Researcher: The target is a putative type 12 methyltransferase from Paenibacillus: MGNTDKFEMIANKYDTSERIQIAKVSSNTNIFMAQVLLHIHDVELVLSRLYEVLNESGHLLIVDFNKNEKIVSDMVHNGFDQAELTDMMTKIGYRDIQSKTFYTGSKIFMGYDASLFILDSRK

The starting nanobody is: QVQLQESGGGLVQAGGSLRLSCAASGSLSSFVILGWYRQAPGKQRELVAVIYGGNTLYADSVKGRFTISRDNAKNTVYLQMDSLRPEDTAVYYCNAFRSARGLEEYWGQGTQVTVSS

Predicted structure:
Amino acid sequence: MGNTDKFEMIANKYDTSERIQIAKVSSNTNIFMAQVLLHIHDVELVLSRLYEVLNESGHLLIVDFNKNEKIVSDMVHNGFDQAELTDMMTKIGYRDIQSKTFYTGSKIFMGYDASLFILDSRK
Amino acid sequence: QVQLQESGGGLVQAGGSLRLSCAASGSLSSFVILGWYRQAPGKQRELVAVIYGGNTLYADSVKGRFTISRDNAKNTVYLQMDSLRPEDTAVYYCNAFRSARGLEEYWGQGTQVTVSS
């Protein structure tokens, strides 16, 4: 089973029809998840599996919400702390991790004001 | 060095339309976030629209009137602006994030849009 096949299996397992936003340009060399990670129960496991299928020197790019403590849901995480996510990904083996908040908007996260970050990481 | 160049600004009557273009000197497929910002005189620069990973987001003030799009073959991102209002008068900037050795952010020089009543 090739890296693309493993990636497709992981993506299908955690896909919601409106949330899987992995850009086709990143299928073998780069993986881009936009508002996918917050739906995943075991974040560390999925990030570890993605690390294994990512090509050497490939990038994992994550766009998701910054943590918002006002949000409580059984269905989704309330966003992510960029430093905590970076620490987790460093321990898995991702390198050159950089992140930045790029958008702040009104009522964009379950009716709450929130902000989005992009995190860029490399194998 | 990647460069972004805006075009398509100008003077337009309220209710009219304009289409802004932002040409990139490198492949647009290497950019992971593409957006348009604007800055009116005496105001802070504000996001207008952004594309990231198949998603689009719009500022509330332009939702339903403006449409962001990209054409990877032409290395160009567009902002279609319909039903323009005097309040849309601003310098419009193209913005992009590129994943290269690290996360790189680029800005164009801006194009003036003036909406007269």

Modeller: Every structure and outcome here is a computed prediction, not a laboratory measurement.

Researcher: Numbering each chain sequentially, take binder Tyr58 to Gly, Ser99 to Met and Gly102 to Gln. Ser99 hydrogen-bonds to target His59 and Asp120, while the others only graze the target. Would this hurt binding?

Modeller: Yes, it's predicted to hurt. Methionine rests against target His59 and Leu61 without those bonds, and two nearby backbone hydrogen bonds disappear. Serine's hydroxyl may help anchor the CDR3 loop.

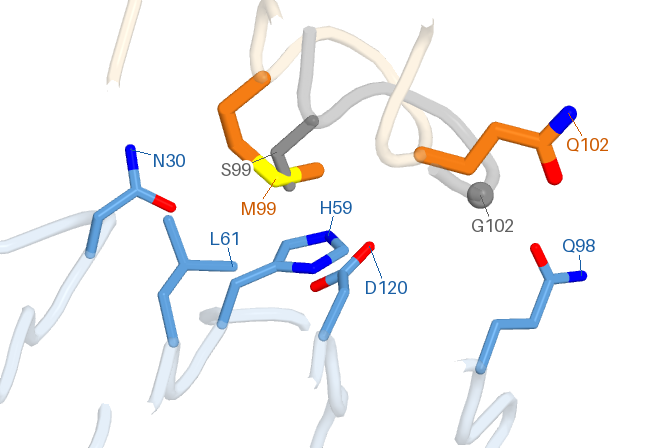
Ser99 to Met and Gly102 to Gln near target His59, Leu61 and Asp120, with old side chains gray, new ones orange and target residues blue. Throughout, dashed lines are the polar contacts of just the one model drawn; the text follows the consensus of the predictions, so the two can differ.

Researcher: Binder Val32 contacts target Leu61 and Ile118, and binder Phe97 meets target Lys100 and Phe102. Binder Tyr52 hydrogen-bonds to target Gln35 amid Ala34, Val63, Phe102 and Leu116. Is changing all three to Leu harmful or helpful?

Modeller: Very harmful, by prediction. Leu32 keeps its partners, but Leu52 loses the hydrogen bond and Leu97 loses target Phe102. Leucine may lack the rings' reach.

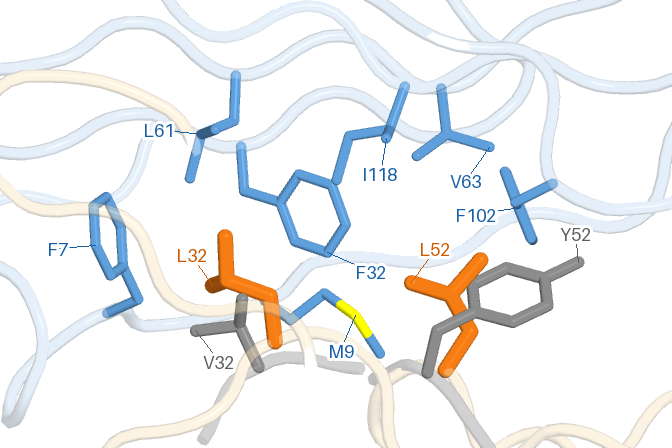
Tyr52 to Leu and Val32 to Leu near target Phe32, Leu61 and Val63, with the old binder overlaid on the new pose.

Researcher: Binder Tyr52 to Thr and Tyr58 to Asp replace that well-connected ring and one that brushes target Tyr103. Is this candidate worse than the parent sequence?

Modeller: Yes, it is predicted to be far worse. Thr52 touches only target Phe32, and Asp58 has no stable partner. Threonine is probably too short to replace tyrosine.

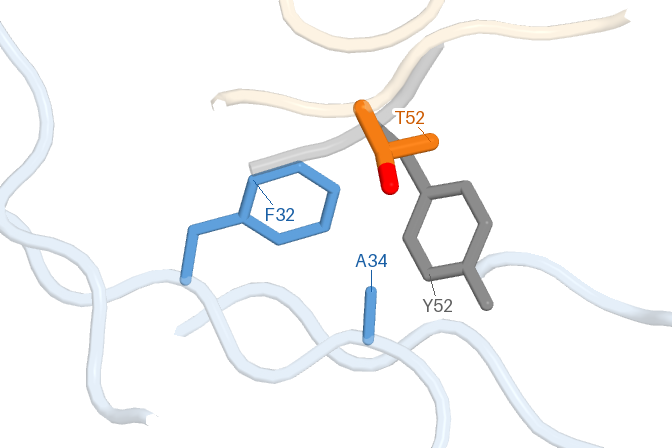
Tyr52 to Thr near target Phe32 and Ala34, with the old binder overlaid on the new pose.

Researcher: Consider binder Val32 to Leu, Leu103 to Glu and Glu105 to Tyr. Leu103 lies against target Ile118 and Asp120, and Glu105 forms a salt bridge with target Lys100. How does affinity compare?

Modeller: Predicted affinity falls far short. No reliable pose emerges, so contacts cannot explain it, though an acid beside target Asp120 and a removed salt bridge are plausible costs.

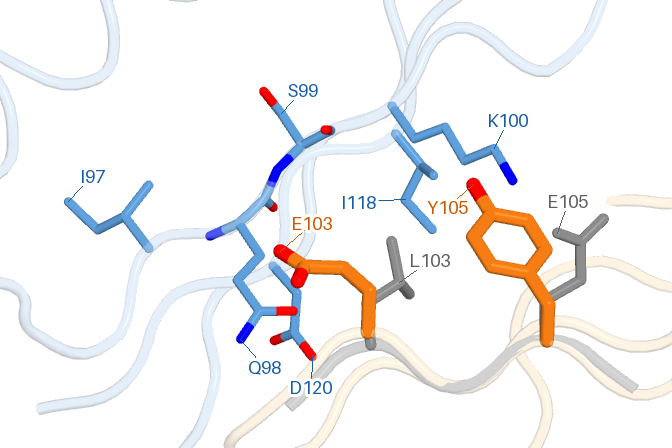
Leu103 to Glu and Glu105 to Tyr, overlaid on the earlier pose near target Lys100, Ile118 and Asp120.

Researcher: Is binding impaired by binder Tyr52 to Glu and Gly102 to Val, replacing the partner of target Gln35 and a glycine that skims target Gln98 and Asp120?

Modeller: Yes, severely, in the prediction. The binder's placement is uncertain, but a charge may suit Tyr52's largely nonpolar surroundings poorly.

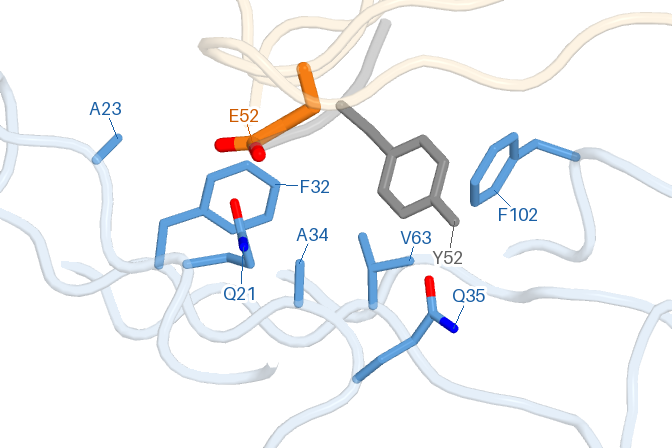
Tyr52 to Glu, overlaid on the earlier pose near target Gln35, Val63 and Phe102.

Researcher: Would binder Ser29 to Asp, Tyr52 to Phe and Glu105 to Trp hurt? Ser29 has no regular partner, while the others engage target Gln35 and Lys100.

Modeller: Yes, they're expected to hurt greatly. Both the tyrosine hydroxyl and the bridging glutamate are gone, but without a dependable pose the cause stays open.

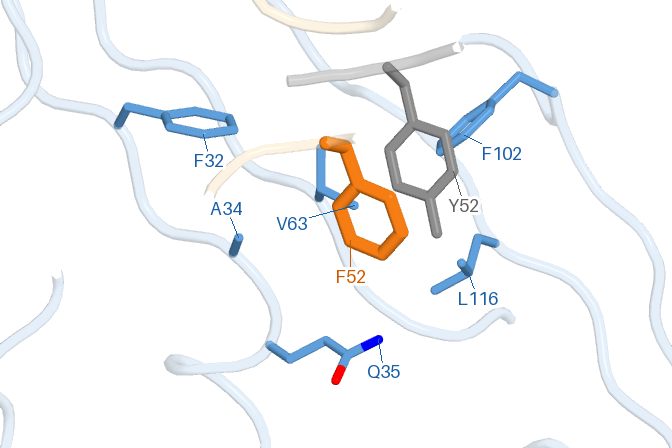
Tyr52 to Phe near target Gln35, Val63 and Phe102.

Researcher: Is binder Ser29 to His with Val50 to Phe harmful or helpful? Val50 touches target Phe102.

Modeller: Neither, by prediction, so the parent sequence stays. His29 reaches target Asp5 and Phe50 adds target Tyr103, but binder Tyr37 and Tyr52 lose contacts with target Phe102. Gains and losses may cancel.

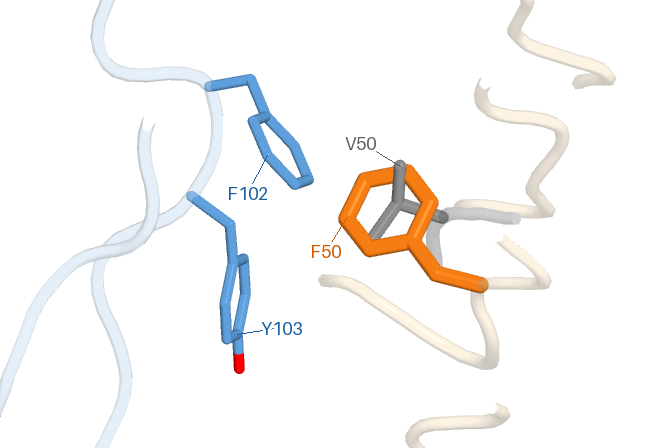
Val50 to Phe beside target Phe102 and Tyr103.

Researcher: Take binder Ile33 to Val, Leu57 to Asn and Phe97 to Tyr. On the target, the first touches Phe102 and Ile118, the second Tyr103, and the third Lys100 and Phe102. Is this candidate worse?

Modeller: No, it is predicted to be better, and becomes the parent sequence. Asn57 and Tyr97 keep the same partners, Val33 drops target Ile118, and binder Val50 gains target Tyr103. These small shifts don't clearly explain the improvement.

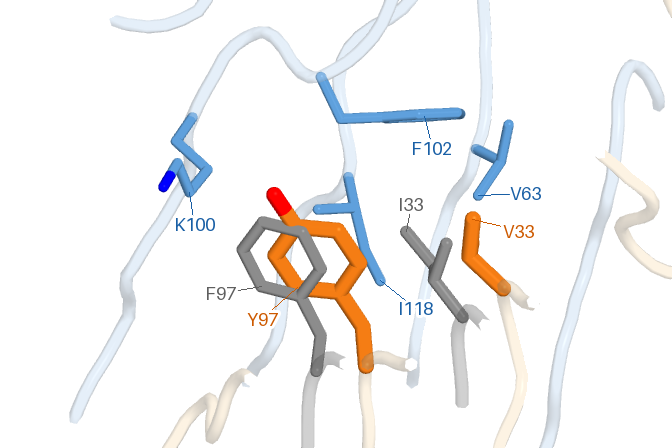
Phe97 to Tyr and Ile33 to Val near target Lys100, Phe102 and Ile118.

Researcher: How does binder Tyr52 to Met with Gly53 to Thr compare? Tyr52 still bonds to target Gln35, and Gly53 grazes target Gln21 and Phe32.

Modeller: It falls short in predicted affinity. Met52 retains only target Val63, and Thr53 adds little. A flexible chain probably cannot supply tyrosine's broad contact.

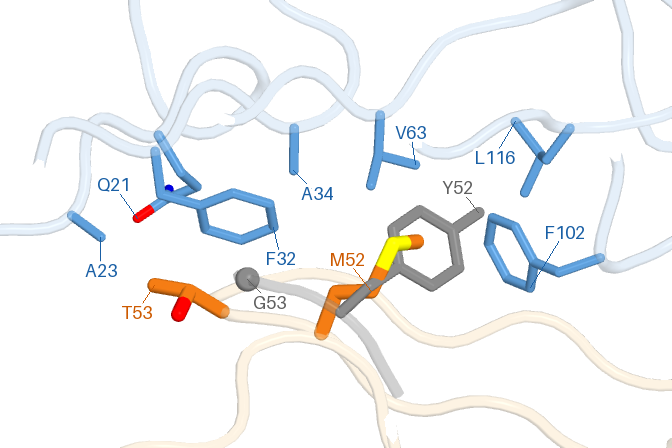
Tyr52 to Met and Gly53 to Thr near target Gln21, Phe32 and Val63.

Researcher: Is binding impaired by binder Ser99 to Thr and Leu103 to Met? Both original residues hydrogen-bond to target Asp120, the leucine through its backbone.

Modeller: Yes, modelled binding is greatly impaired. Thr99 keeps only target Leu61, while Met103 holds target Gln98 and Ile118. Losing the bonds to target His59 and Asp120 may loosen the loop.

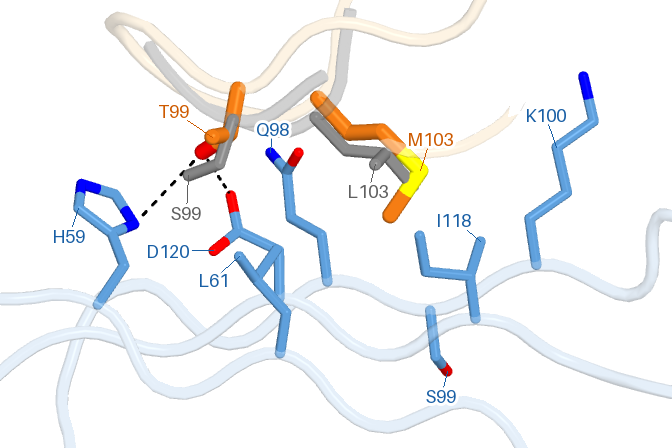
Leu103 to Met and Ser99 to Thr near target His59, Ile118 and Asp120.

Researcher: Would binder Val50 to His, Tyr97 to Ala and Ala100 to Ser hurt? Their respective target partners are Phe102 and Tyr103, Lys100 and Phe102, and His59.

Modeller: Yes, they're predicted to hurt badly. His50 and Ser100 preserve their contacts, but Ala97 has none that last. The missing ring is a likely cost, although the polar histidine could contribute.

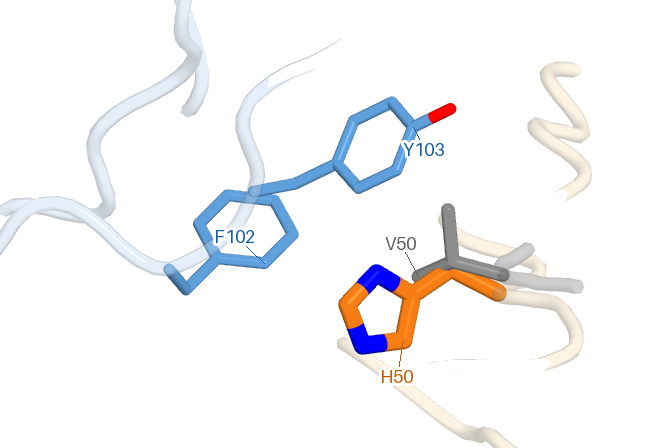
Val50 to His beside target Phe102 and Tyr103.

Researcher: Binder Val33 to Ile and Asn57 to Leu restore the starting residues beside target Phe102 and Tyr103. Combined with binder Ser99 to Thr, at the bonds to target His59 and Asp120, is that harmful or helpful?

Modeller: Harmful, the prediction suggests. Ile33 regains target Ile118, and Thr99 bonds to target Asp120 but not His59. Both Thr99 candidates lack that bond, hinting that serine fits better, though neither isolates it.

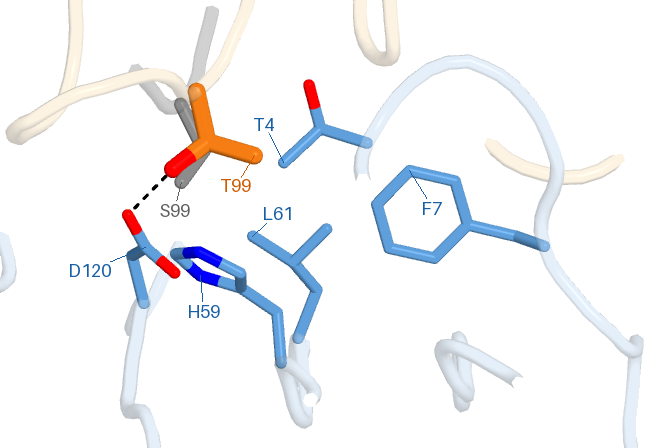
Ser99 to Thr near target His59, Leu61 and Asp120.

Researcher: Is the candidate with binder Val33 to Leu, Asn57 to Tyr and Leu103 to Ser worse? Those positions touch target Phe102, Tyr103 and Ile118, respectively.

Modeller: Yes, it is computed to be much worse. There is no trustworthy pose to explain why, but serine would offer less nonpolar surface to target Ile118.

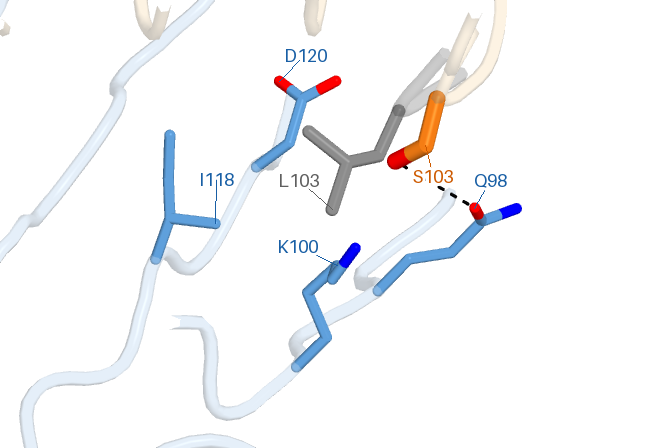
Leu103 to Ser near target Gln98, Ile118 and Asp120.

Researcher: How does binder Gly102 to Tyr with Leu103 to Asn compare? Both sit by target Gln98 and Asp120, where the leucine's backbone makes hydrogen bonds.

Modeller: Expected affinity falls far short. The binder shifts, neither new residue holds a contact, and binder Arg101 pairs with target Asp120. That salt bridge apparently cannot compensate.

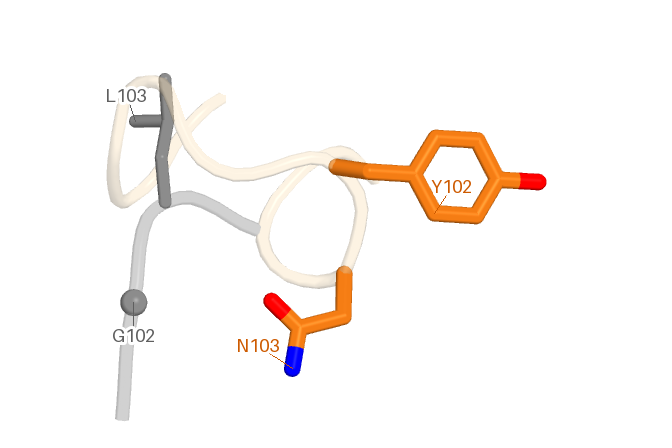
Leu103 to Asn and Gly102 to Tyr, with the old binder overlaid on the new pose.

Researcher: Is binding impaired by binder Ser99 to Asn and Leu103 to Ser, where the parent sequence grips target His59, Leu61, Ile118 and Asp120?

Modeller: Yes, heavily, as modelled. The pose moves, Asn99 makes only glancing contact and Ser103 disengages, suggesting that the loop loses two anchors.

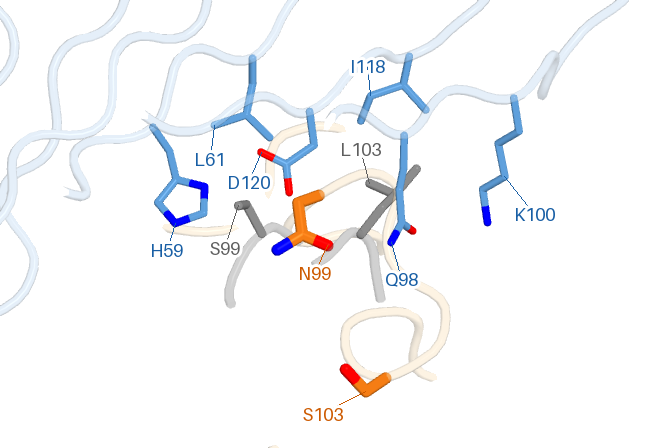
Ser99 to Asn and Leu103 to Ser near target Leu61, Ile118 and Asp120.

Researcher: Would binder Ser30 to Arg and Thr56 to Lys hurt? Ser30 just brushes target Val25, and Thr56 has no consistent partner.

Modeller: No, they're predicted to help, and both enter the parent sequence. Arg30 forms a salt bridge with target Asp5 and lies against Phe7, while Lys56 stays free. Arginine's reach and charge plausibly extend the interface, though its effect isn't isolated.

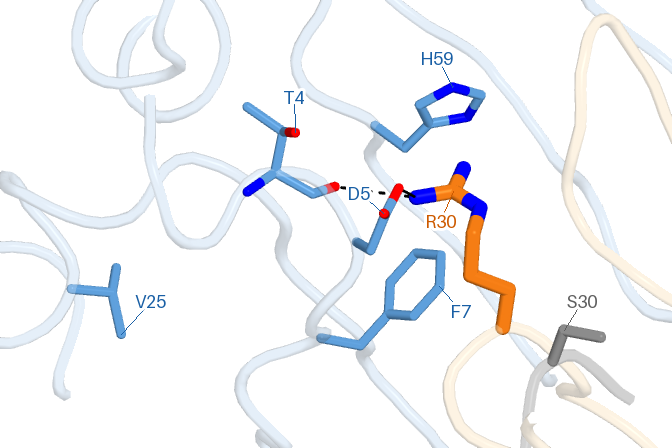
Ser30 to Arg near target Asp5, Phe7 and Val25.

Researcher: Is binder Val32 to Pro with Tyr52 to Leu harmful or helpful? Val32 now touches target Phe7, Leu61 and Ile118, and Tyr52 bonds to target Gln35.

Modeller: Harmful, by prediction. Pro32 touches only target Phe32, Leu52 lacks the hydrogen bond, and binder Arg30 leaves target Phe7. Proline may distort CDR1, adding to the loss of tyrosine.

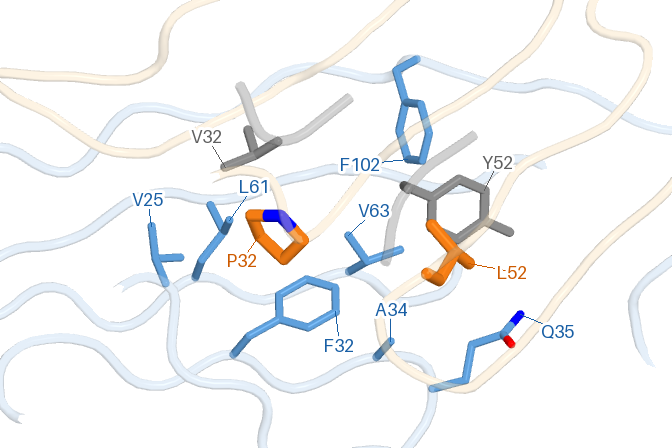
Tyr52 to Leu and Val32 to Pro near target Phe32, Gln35 and Leu61.

Researcher: Which design is best overall?

Modeller: The binder carrying Ser30 to Arg, Ile33 to Val, Thr56 to Lys, Leu57 to Asn and Phe97 to Tyr. It is predicted to be far better than the start, with moderate confidence in its interface: QVQLQESGGGLVQAGGSLRLSCAASGSLSRFVVLGWYRQAPGKQRELVAVIYGGNKNYADSVKGRFTISRDNAKNTVYLQMDSLRPEDTAVYYCNAYRSARGLEEYWGQGTQVTVSS

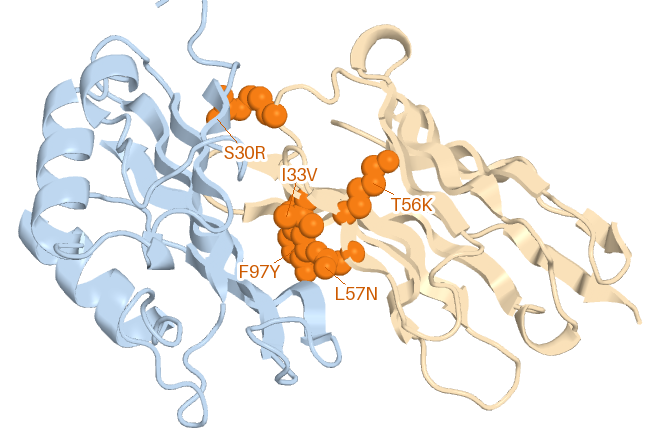
The final complex, with the target pale blue, the binder pale orange and the substituted side chains as orange spheres.

Researcher: What does this target want from a binder?

Modeller: The predictions favor tyrosine at binder position 52, offering a ring to target Val63, Phe102 and Leu116 and a hydrogen bond to Gln35. In CDR3 they favor an aromatic residue at 97, the small hydroxyl-bearing Ser99 for target His59 and Asp120, nonpolar Leu103 against target Ile118, and acidic Glu105 opposite target Lys100. Compact valines at binder positions 32, 33 and 50 cover nonpolar surface, and the long, positive Arg30 reaches target Asp5.

They disfavor replacing binder Tyr52, enlarging Ser99, removing the ring at 97 or making 103 polar. Because every candidate combines substitutions, each preference remains an inference.